# Mutating a minibinder against a Pseudomonas fluorescens Rhs protein

The target is the type IV secretion protein Rhs from Pseudomonas fluorescens, and the sequence used here may be a single domain of it.

Target sequence: MTARYDERGNLVEAAYFGLDGQPALSKSLGIVRMTARYDERGNPVEQAYFGLDGQPTLSKDAGVARWTARYDERGNQVEGAYFGIDGQPALSKDGVARWTAHYDERGNPVEQAYFGLDGQPALSKDAGVARMTTRYDERGNRVEQSYFGLDGQPVR

The binder is a miniprotein of 75 residues.

Starting design: MSPELRKLIVAMVEILLGEVRQRVSRDGEASLTFHFDDFGFPFDEEDRREFRRFARRLVRRYFRRRGMRYRLRIR

Predicted complex (target, then binder):
Amino acid sequence: MTARYDERGNLVEAAYFGLDGQPALSKSLGIVRMTARYDERGNPVEQAYFGLDGQPTLSKDAGVARWTARYDERGNQVEGAYFGIDGQPALSKDGVARWTAHYDERGNPVEQAYFGLDGQPALSKDAGVARMTTRYDERGNRVEQSYFGLDGQPVR
Amino acid sequence: MSPELRKLIVAMVEILLGEVRQRVSRDGEASLTFHFDDFGFPFDEEDRREFRRFARRLVRRYFRRRGMRYRLRIR
């Protein structure tokens, strides 16, 4: 494994090699090379994966070739989006092309919503719902979780 | 353990955590697996022990700050 960093110390590239010194698929992610980009605060705004032929490849875990992210001024991730090997929007293994999140002033996630390729609500396979909201007590403990389906109606 | 190896472990942790962050739900358990073979050179048993201690510390710190559950395997 090799790694390359920018002048701020952010990881911008990593590559995987076998014991013979040749490019090899990582066992952890099934990739040969990754690239990443960052905002001025050091938040990762893009990560992309490449295979043995130097072309985009799907990561083992998320099942996407590239993802992008947006952050609020406190560094909380407010948006994620996924892309396939053709550079177009794609569904992750979770069945989601894009998601959003909102946070309270303490950085606790109070709302998360999932979207498909058409920009409409989609069910996250992990969550089983299209949107969820969370309430917290003053110590940051979750005290209530609400779940919503594709039509915005409560489902649990 | 050398400073260069520590930097590579940090890099691998960041790559895997990038994937975990995209899976989204704080209700779920995050699963991470490190493979010694991904570094492209052999580790002796002392280096493997140091790797495990350092990687576990980094991953634990990350998930404790976020209140998330996780499972770490190092193979």
């Amino acid at each position: 494994m090799t790694a390359r960093y920018d002048e701020r110390g952010n990881l911008v590239e990593a590559a995987y090699f076998g014991l013979d010194g040749q490019p090899a698929l990582s066992k952890s992610l099934g990739i040969v090379r990754m690239t990443a980009r960052y905002d001025e605060r050091g938040n990762p705004v893009e990560q992309a994966y490449f295979g043995l032929d130097g072309q985009p490849t799907l990561s083992k875990d998320a099942g996407v070739a590239r993802w992008t992210a947006r952050y609020d001024e406190r560094g909380n991730q407010v948006e994620g989006a996924y892309f396939g090997i053709d550079g177009q929007p794609a569904l992750s293994k979770d069945g989601v092309a894009r998601w959003t999140a909102h946070y309270d002033e303490r950085g606790n996630p109070v709302e998360q919503a999932y979207f498909g390729l058409d920009g409409q609500p989609a069910l996250s396979k992990d969550a089983g719902v299209a949107r969820m909201t969370t309430r917290y007590d003053e110590r940051g403990n979750r005290v209530e979780q609400s779940y919503f389906g594709l039509d915005g109606q409560p489902v649990r | 353990m050398s400073p260069e190896l520590r930097k590579l472990i940090v890099a691998m942790v960041e790559i895997l955590l990038g994937e975990v962050r995209q899976r989204v739900s704080r209700d779920g358990e995050a699963s991470l697996t490190f493979h010694f073979d991904d570094f492209g050179f052999p580790f002796d048993e002392e280096d493997r022990r140091e790797f495990r201690r350092f990687a576990r510390r980094l991953v634990r710190r990350y998930f404790r700050r976020r209140g998330m559950r996780y499972r770490l395997r190092i193979r």

The site is a run of strands and their connecting loops. The target's strands present aromatic and aliphatic side chains, including Y5, Y16, M34, Y49, W67, Y82 and Y147, while its loops supply L11, L29 and the charged K27, D61, D126 and R142. The starting binder meets this surface with its first helix, the loop after it, and a stretch from H35 to F39.

All structures and outcomes here come from computation, and none from experiment. Each design is made from the best one so far, called the reference, and is compared with it.

## I to L at position 15 and R to Q at position 21

With these two helix mutations, predicted binding is reduced. The binder's I15 rests against target L11 and M34 and makes a backbone hydrogen bond with Q47. Leucine keeps M34 and reaches L29, but gives up L11 and that bond. The binder's R21 lies against target P44, whereas glutamine only grazes Q77 and W99.

Elsewhere, binder T33 and D38 gain hydrogen bonds and E19 loses its packing with target Y49. Either mutation could account for the decline, and neither is kept.

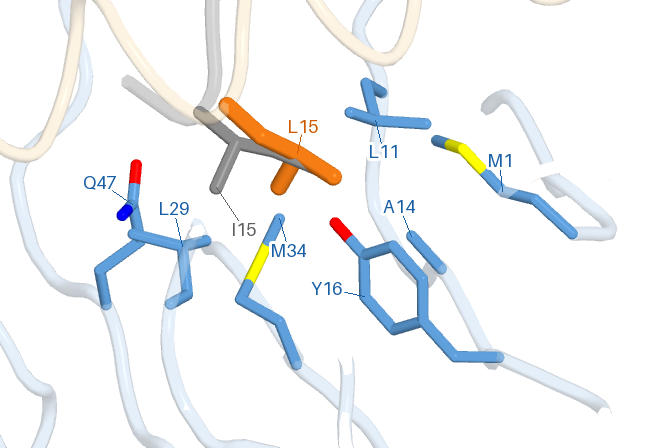
I to L at binder position 15, with the old side chain in gray, the new one in orange, and target residues including L11, L29, M34 and Q47 in blue. Throughout, dashed lines are the polar contacts of just the one model drawn; only those that persist from model to model count as bonds in the text.

## K to R at position 7

Predicted binding is essentially unchanged. Both lysine and arginine lie against target Y5 and form a backbone hydrogen bond with it. A long, flexible side chain of either kind seems adequate beside this ring. The reference keeps K7.

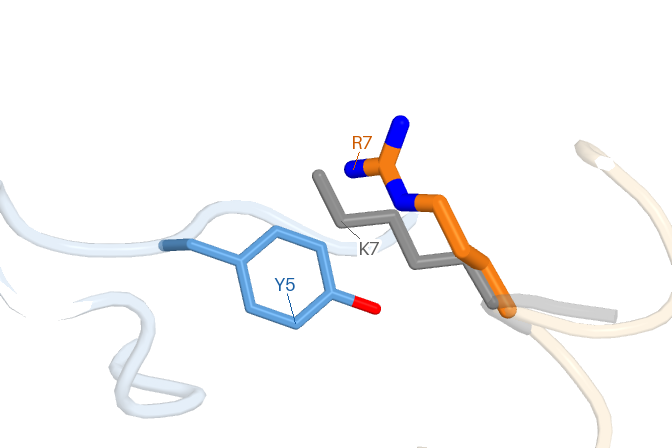
K to R at binder position 7, beside target Y5.

## D to Q at position 38

This design is a poorer predicted binder. D38, in a binder loop, nestles against target Y16, S26 and K27 and hydrogen bonds to S28 and to the backbone of K27 and S28. Glutamine only brushes this region and makes none of those bonds. A short carboxylate is well suited to accepting hydrogen bonds from a loop backbone, and the longer, neutral amide probably cannot reproduce the geometry. D38 stays.

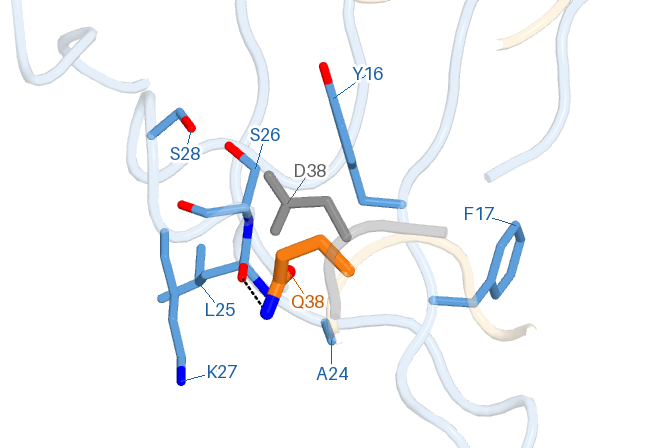
D to Q at binder position 38, with target Y16, S26, K27 and S28.

## Q to A at position 22

The design performs about as well as the reference in silico. On the binder helix, Q22 touches target W67 and Y82 and hydrogen bonds to Q77. Alanine retains the W67 contact and a backbone hydrogen bond with Y82, while losing the rest. The glutamine's bond to Q77 therefore appears to add little, perhaps because water can satisfy the same groups. The mutation is not carried forward.

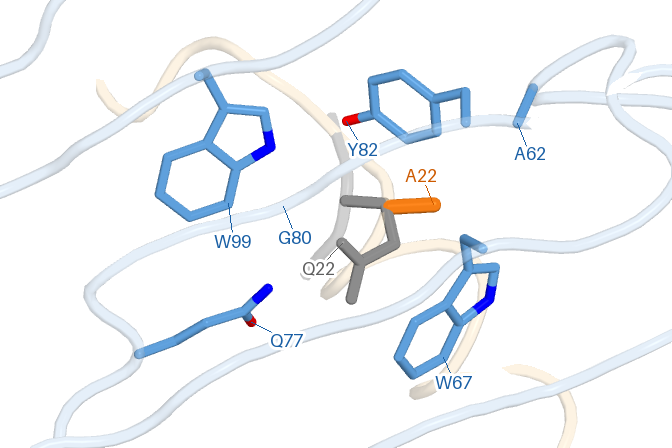
Q to A at binder position 22, near target W67, Q77 and Y82.

## L to D at position 8 and D to E at position 27

The pair is inferior by the score. Binder L8 is in faint contact with target M1, T2 and A3, and aspartate skims only M1. In the binder loop, E27 preserves the salt bridge to target R142 and the hydrogen bond to Y147 that D27 makes, and adds a bond to Q145.

The contacts alone do not explain the drop. A charge in place of leucine may be unfavorable near the target's methionine, but the two mutations are not separated. Both are discarded.

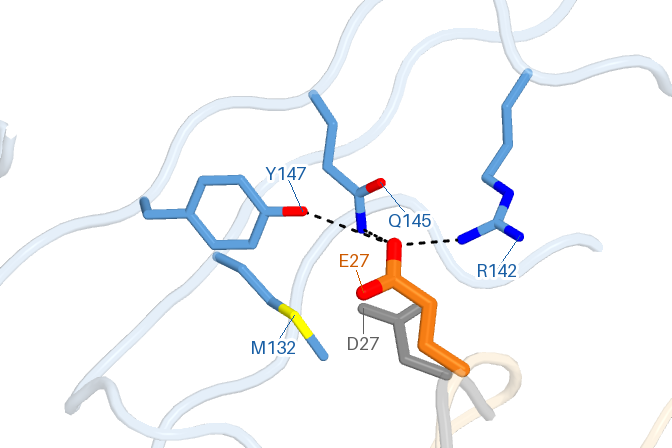
D to E at binder position 27, with target R142, Q145 and Y147.

## A to L at position 11 and I to Y at position 15

Predicted binding is greatly reduced, and the complex can no longer be modelled with confidence. In the reference, binder A11 and I15 sit a helical turn apart and both contact target L11, with I15 also meeting M34. Enlarging both plausibly crowds this patch and keeps the helix from seating, although the share of each mutation is unknown. The reference stands.

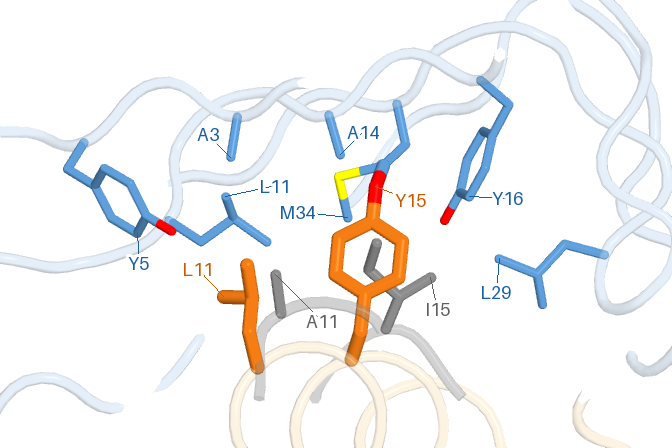
A to L at binder position 11 and I to Y at position 15, among target residues including L11, Y16, L29 and M34.

## D to F at position 38

This design underperforms by a wide margin in silico, and no reliable placement of the binder emerges. A phenyl ring is bulky and cannot accept the hydrogen bonds that D38 takes from target K27 and S28. Together with the glutamine result, this suggests that the target loop needs a compact acceptor in a precise position. The aspartate is retained.

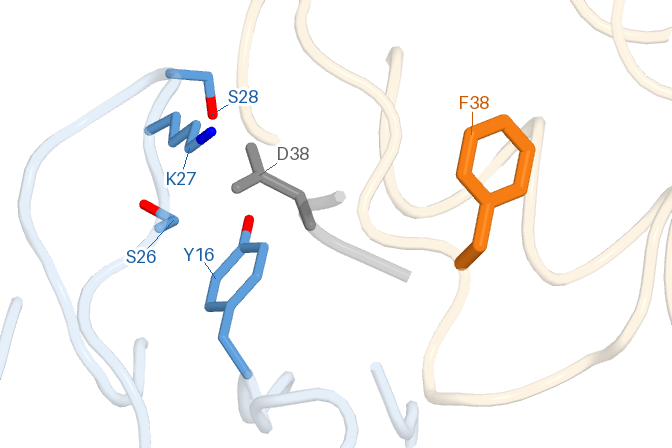
D to F at binder position 38, with the variant laid onto the earlier design's pose beside target Y16, S26, K27 and S28.

## P to V at position 42

Predicted binding holds about level. The binder's loop residue P42 is only just in reach of target L19. Valine makes fuller contact with it, and binder L8 also settles against target M1. These added nonpolar contacts bring no clear benefit, so the reference keeps its proline.

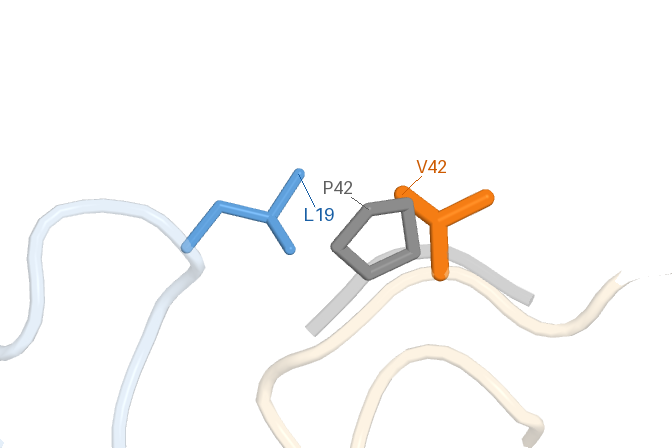
P to V at binder position 42, next to target L19.

## I to K at position 15

The result is a much poorer predicted binder, without a trustworthy model of the complex. Isoleucine here faces the nonpolar side chains of target L11 and M34, and lysine would bring a charge into that setting, where shedding its water is likely to be costly. This single mutation shows that position 15 is sensitive in its own right. The paired designs with leucine and tyrosine are consistent with shape mattering as well. I15 stays.

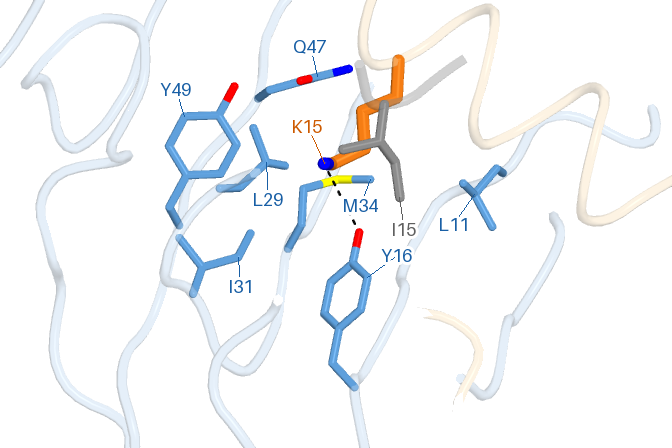
I to K at binder position 15, surrounded by target residues including L11, L29, M34 and Q47.

## K to W at position 7 and R to W at position 21

The double tryptophan design underperforms the reference in silico. Binder W7 keeps the backbone hydrogen bond with target Y5 but no longer lies against its ring. Binder W21 leaves target P44 and makes only glancing contact with Q77 and W99, much as glutamine does at this position.

Binder E19 and Q22 also lose hydrogen bonds to target A62 and Q77, and D27 loses its salt bridge to R142. The large rings seem to shift the binder without finding a good surface of their own. Neither is adopted.

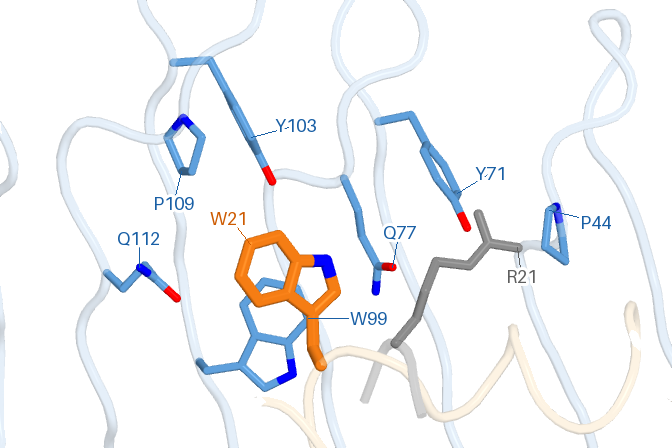
R to W at binder position 21, with target residues including P44, Q77 and W99.

## R to V at position 26 and F to Y at position 39

Predicted binding is reduced for this pair of loop mutations. Binder V26 makes closer contact with target P109 than R26 does. Binder Y39 keeps the backbone-to-backbone hydrogen bond with target M1 but loses the packing that F39 has there. Binder K7 also loses its bond with target Y5, and E19 its contact with L29. The added hydroxyl may disturb the fit around M1, but the valine could equally contribute. The reference is unchanged.

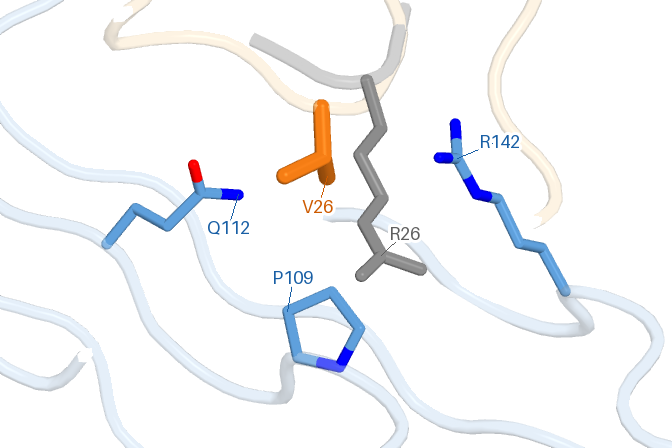
R to V at binder position 26, near target P109, Q112 and R142.

## L to Y at position 8

Tyrosine is inferior to leucine by the score. It sits firmly against target M1, T2 and A3, which the binder's L8 only brushes, so the contacts do not account for the result. A larger contact area evidently does not ensure a better prediction. L8 remains.

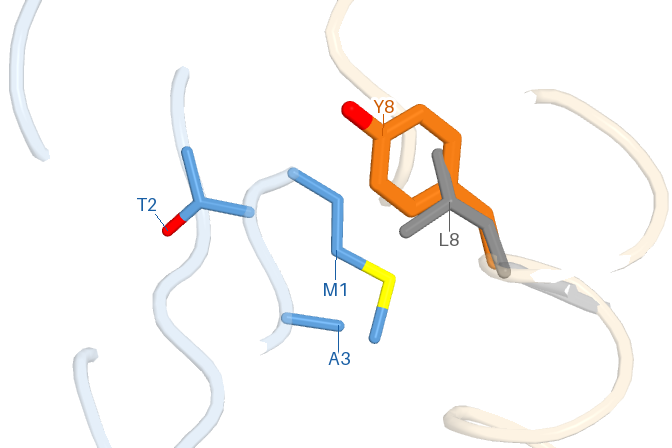
L to Y at binder position 8, alongside target M1, T2 and A3.

## E to R at position 19

The charge reversal leaves predicted binding about the same. Binder E19 hydrogen bonds to target Y49, S59 and the backbone of A62, but lies next to the like-charged D61. Arginine trades those bonds for a salt bridge with D61, keeps the L29 contact and reaches W67. The gains and losses appear to cancel, and the reference keeps E19.

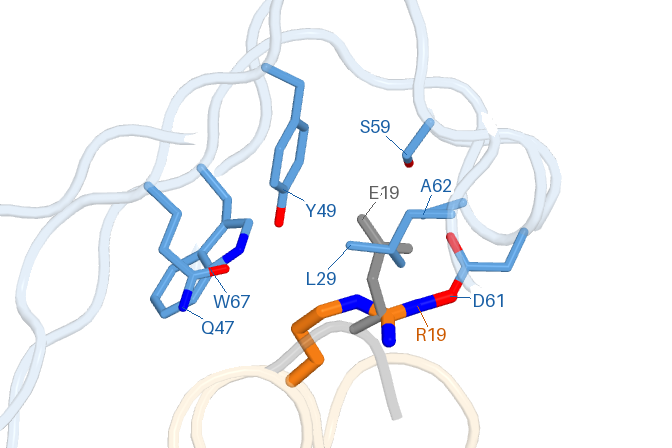
E to R at binder position 19, with target L29, Y49, S59, D61, A62 and W67.

## F to E at position 39

This mutation gives a poorer predicted binder. F39 holds target M1 through both packing and a backbone hydrogen bond, while glutamate loses both and lies against target K27. Binder L8 and R26 gain some packing, but E19 loses its contacts with target L29 and A62, and D27 its salt bridge to R142.

Both glutamate and tyrosine give up the packing with M1, which suggests that a wholly nonpolar ring helps steady this end of the interface. F39 stays.

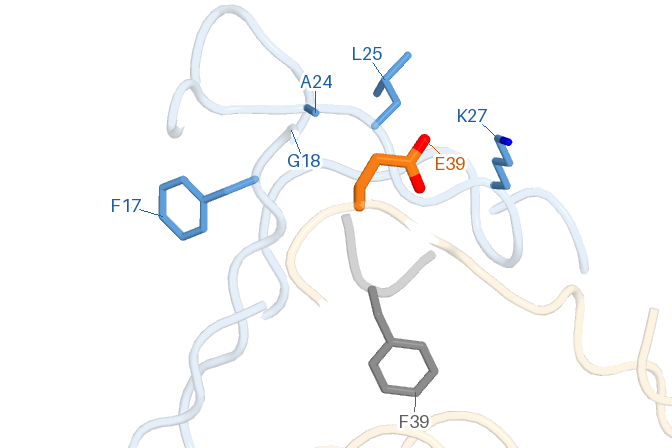
F to E at binder position 39, with the old binder laid onto the new pose near target F17, G18 and K27.

## V to P at position 24 and S to N at position 25

This design outperforms the reference in silico. V24 and S25, in the loop after the binder's first helix, only skim target Q112 and Y114, with S25 also near M132. P24 now rests against target W99 and makes a backbone hydrogen bond with Y114. N25 hydrogen bonds to the backbone of target D126 and contacts D126 and A127.

Proline pairs well with aromatic rings and may also stiffen the loop, while asparagine offers an amide to exposed backbone. The gain comes despite binder R26 moving close to the like-charged target R142, and cannot be assigned to either mutation alone. Both are carried forward as the new reference.

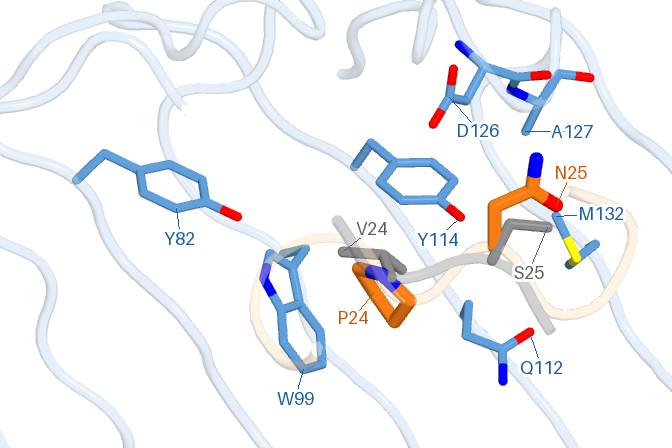
V to P at binder position 24 and S to N at position 25, with target residues including W99, Y114, D126 and A127.

## M to Q at position 12

Predicted binding is improved over the reference carrying P24 and N25. Binder M12 contacts target M1. Glutamine keeps that contact, extends to target Y16 and hydrogen bonds with it, while binder R26 loses its packing with target P109. Glutamine is similar to methionine in length, so it probably fills the same space while offering a polar tip to the tyrosine. This design becomes the reference.

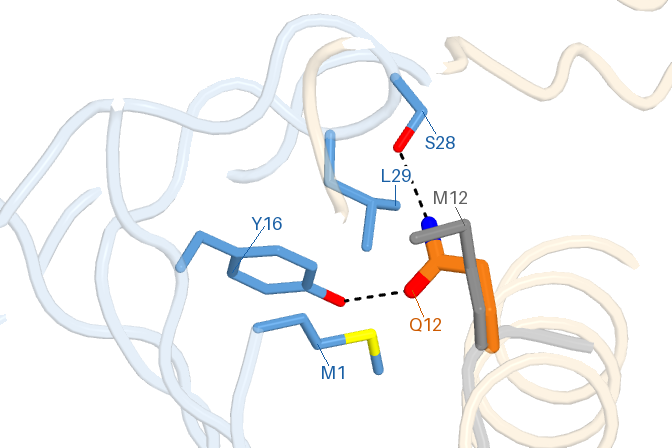
M to Q at binder position 12, with target M1, Y16, S28 and L29.

## The final design

The best design combines M to Q at position 12, V to P at position 24 and S to N at position 25. It is far superior to the starting design by the score, and its interface is modelled with confidence.

Final sequence: MSPELRKLIVAQVEILLGEVRQRPNRDGEASLTFHFDDFGFPFDEEDRREFRRFARRLVRRYFRRRGMRYRLRIR

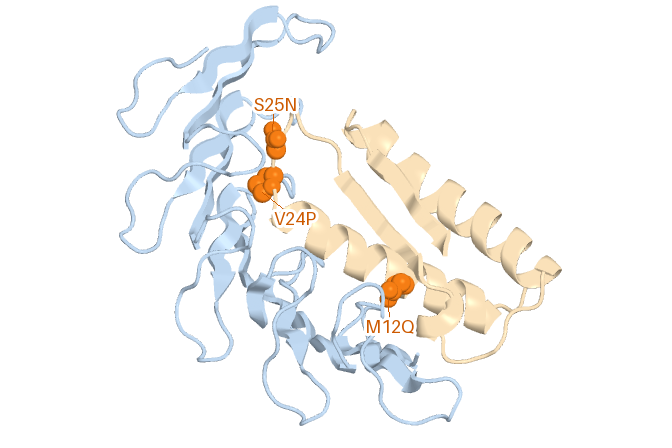
The whole final complex, with the target in pale blue, the binder in pale orange and the side chains that differ from the start as orange spheres.

## What this target wants from a binder

The predictions favor a helix whose nonpolar face fits closely over target L11, L29 and M34, using A11, I15 and L16. A charge at position 15, or added bulk at 11 and 15 together, is strongly disfavored. Nearby, glutamine at binder position 12 suits the mixed surface of target M1 and Y16.

In the binder's loops, the predictions favor aspartate at 38 for the target's K27 and S28 loop, and phenylalanine at 39 for target M1. Glutamine or phenylalanine at 38 and glutamate at 39 are best avoided. Proline at 24 with asparagine at 25 extends the interface to target W99, Y114 and D126. The final model also retains salt bridges from binder R23, D27 and D37 to target D126, R142 and K27 respectively, though their individual value is untested.

Binder positions 7, 19, 22 and 42 each accept the one substitution tried alone there with little predicted effect. Designs that add a large aromatic side chain all fare worse, so the predictions favor close fit and well-placed hydrogen bonds over extra bulk.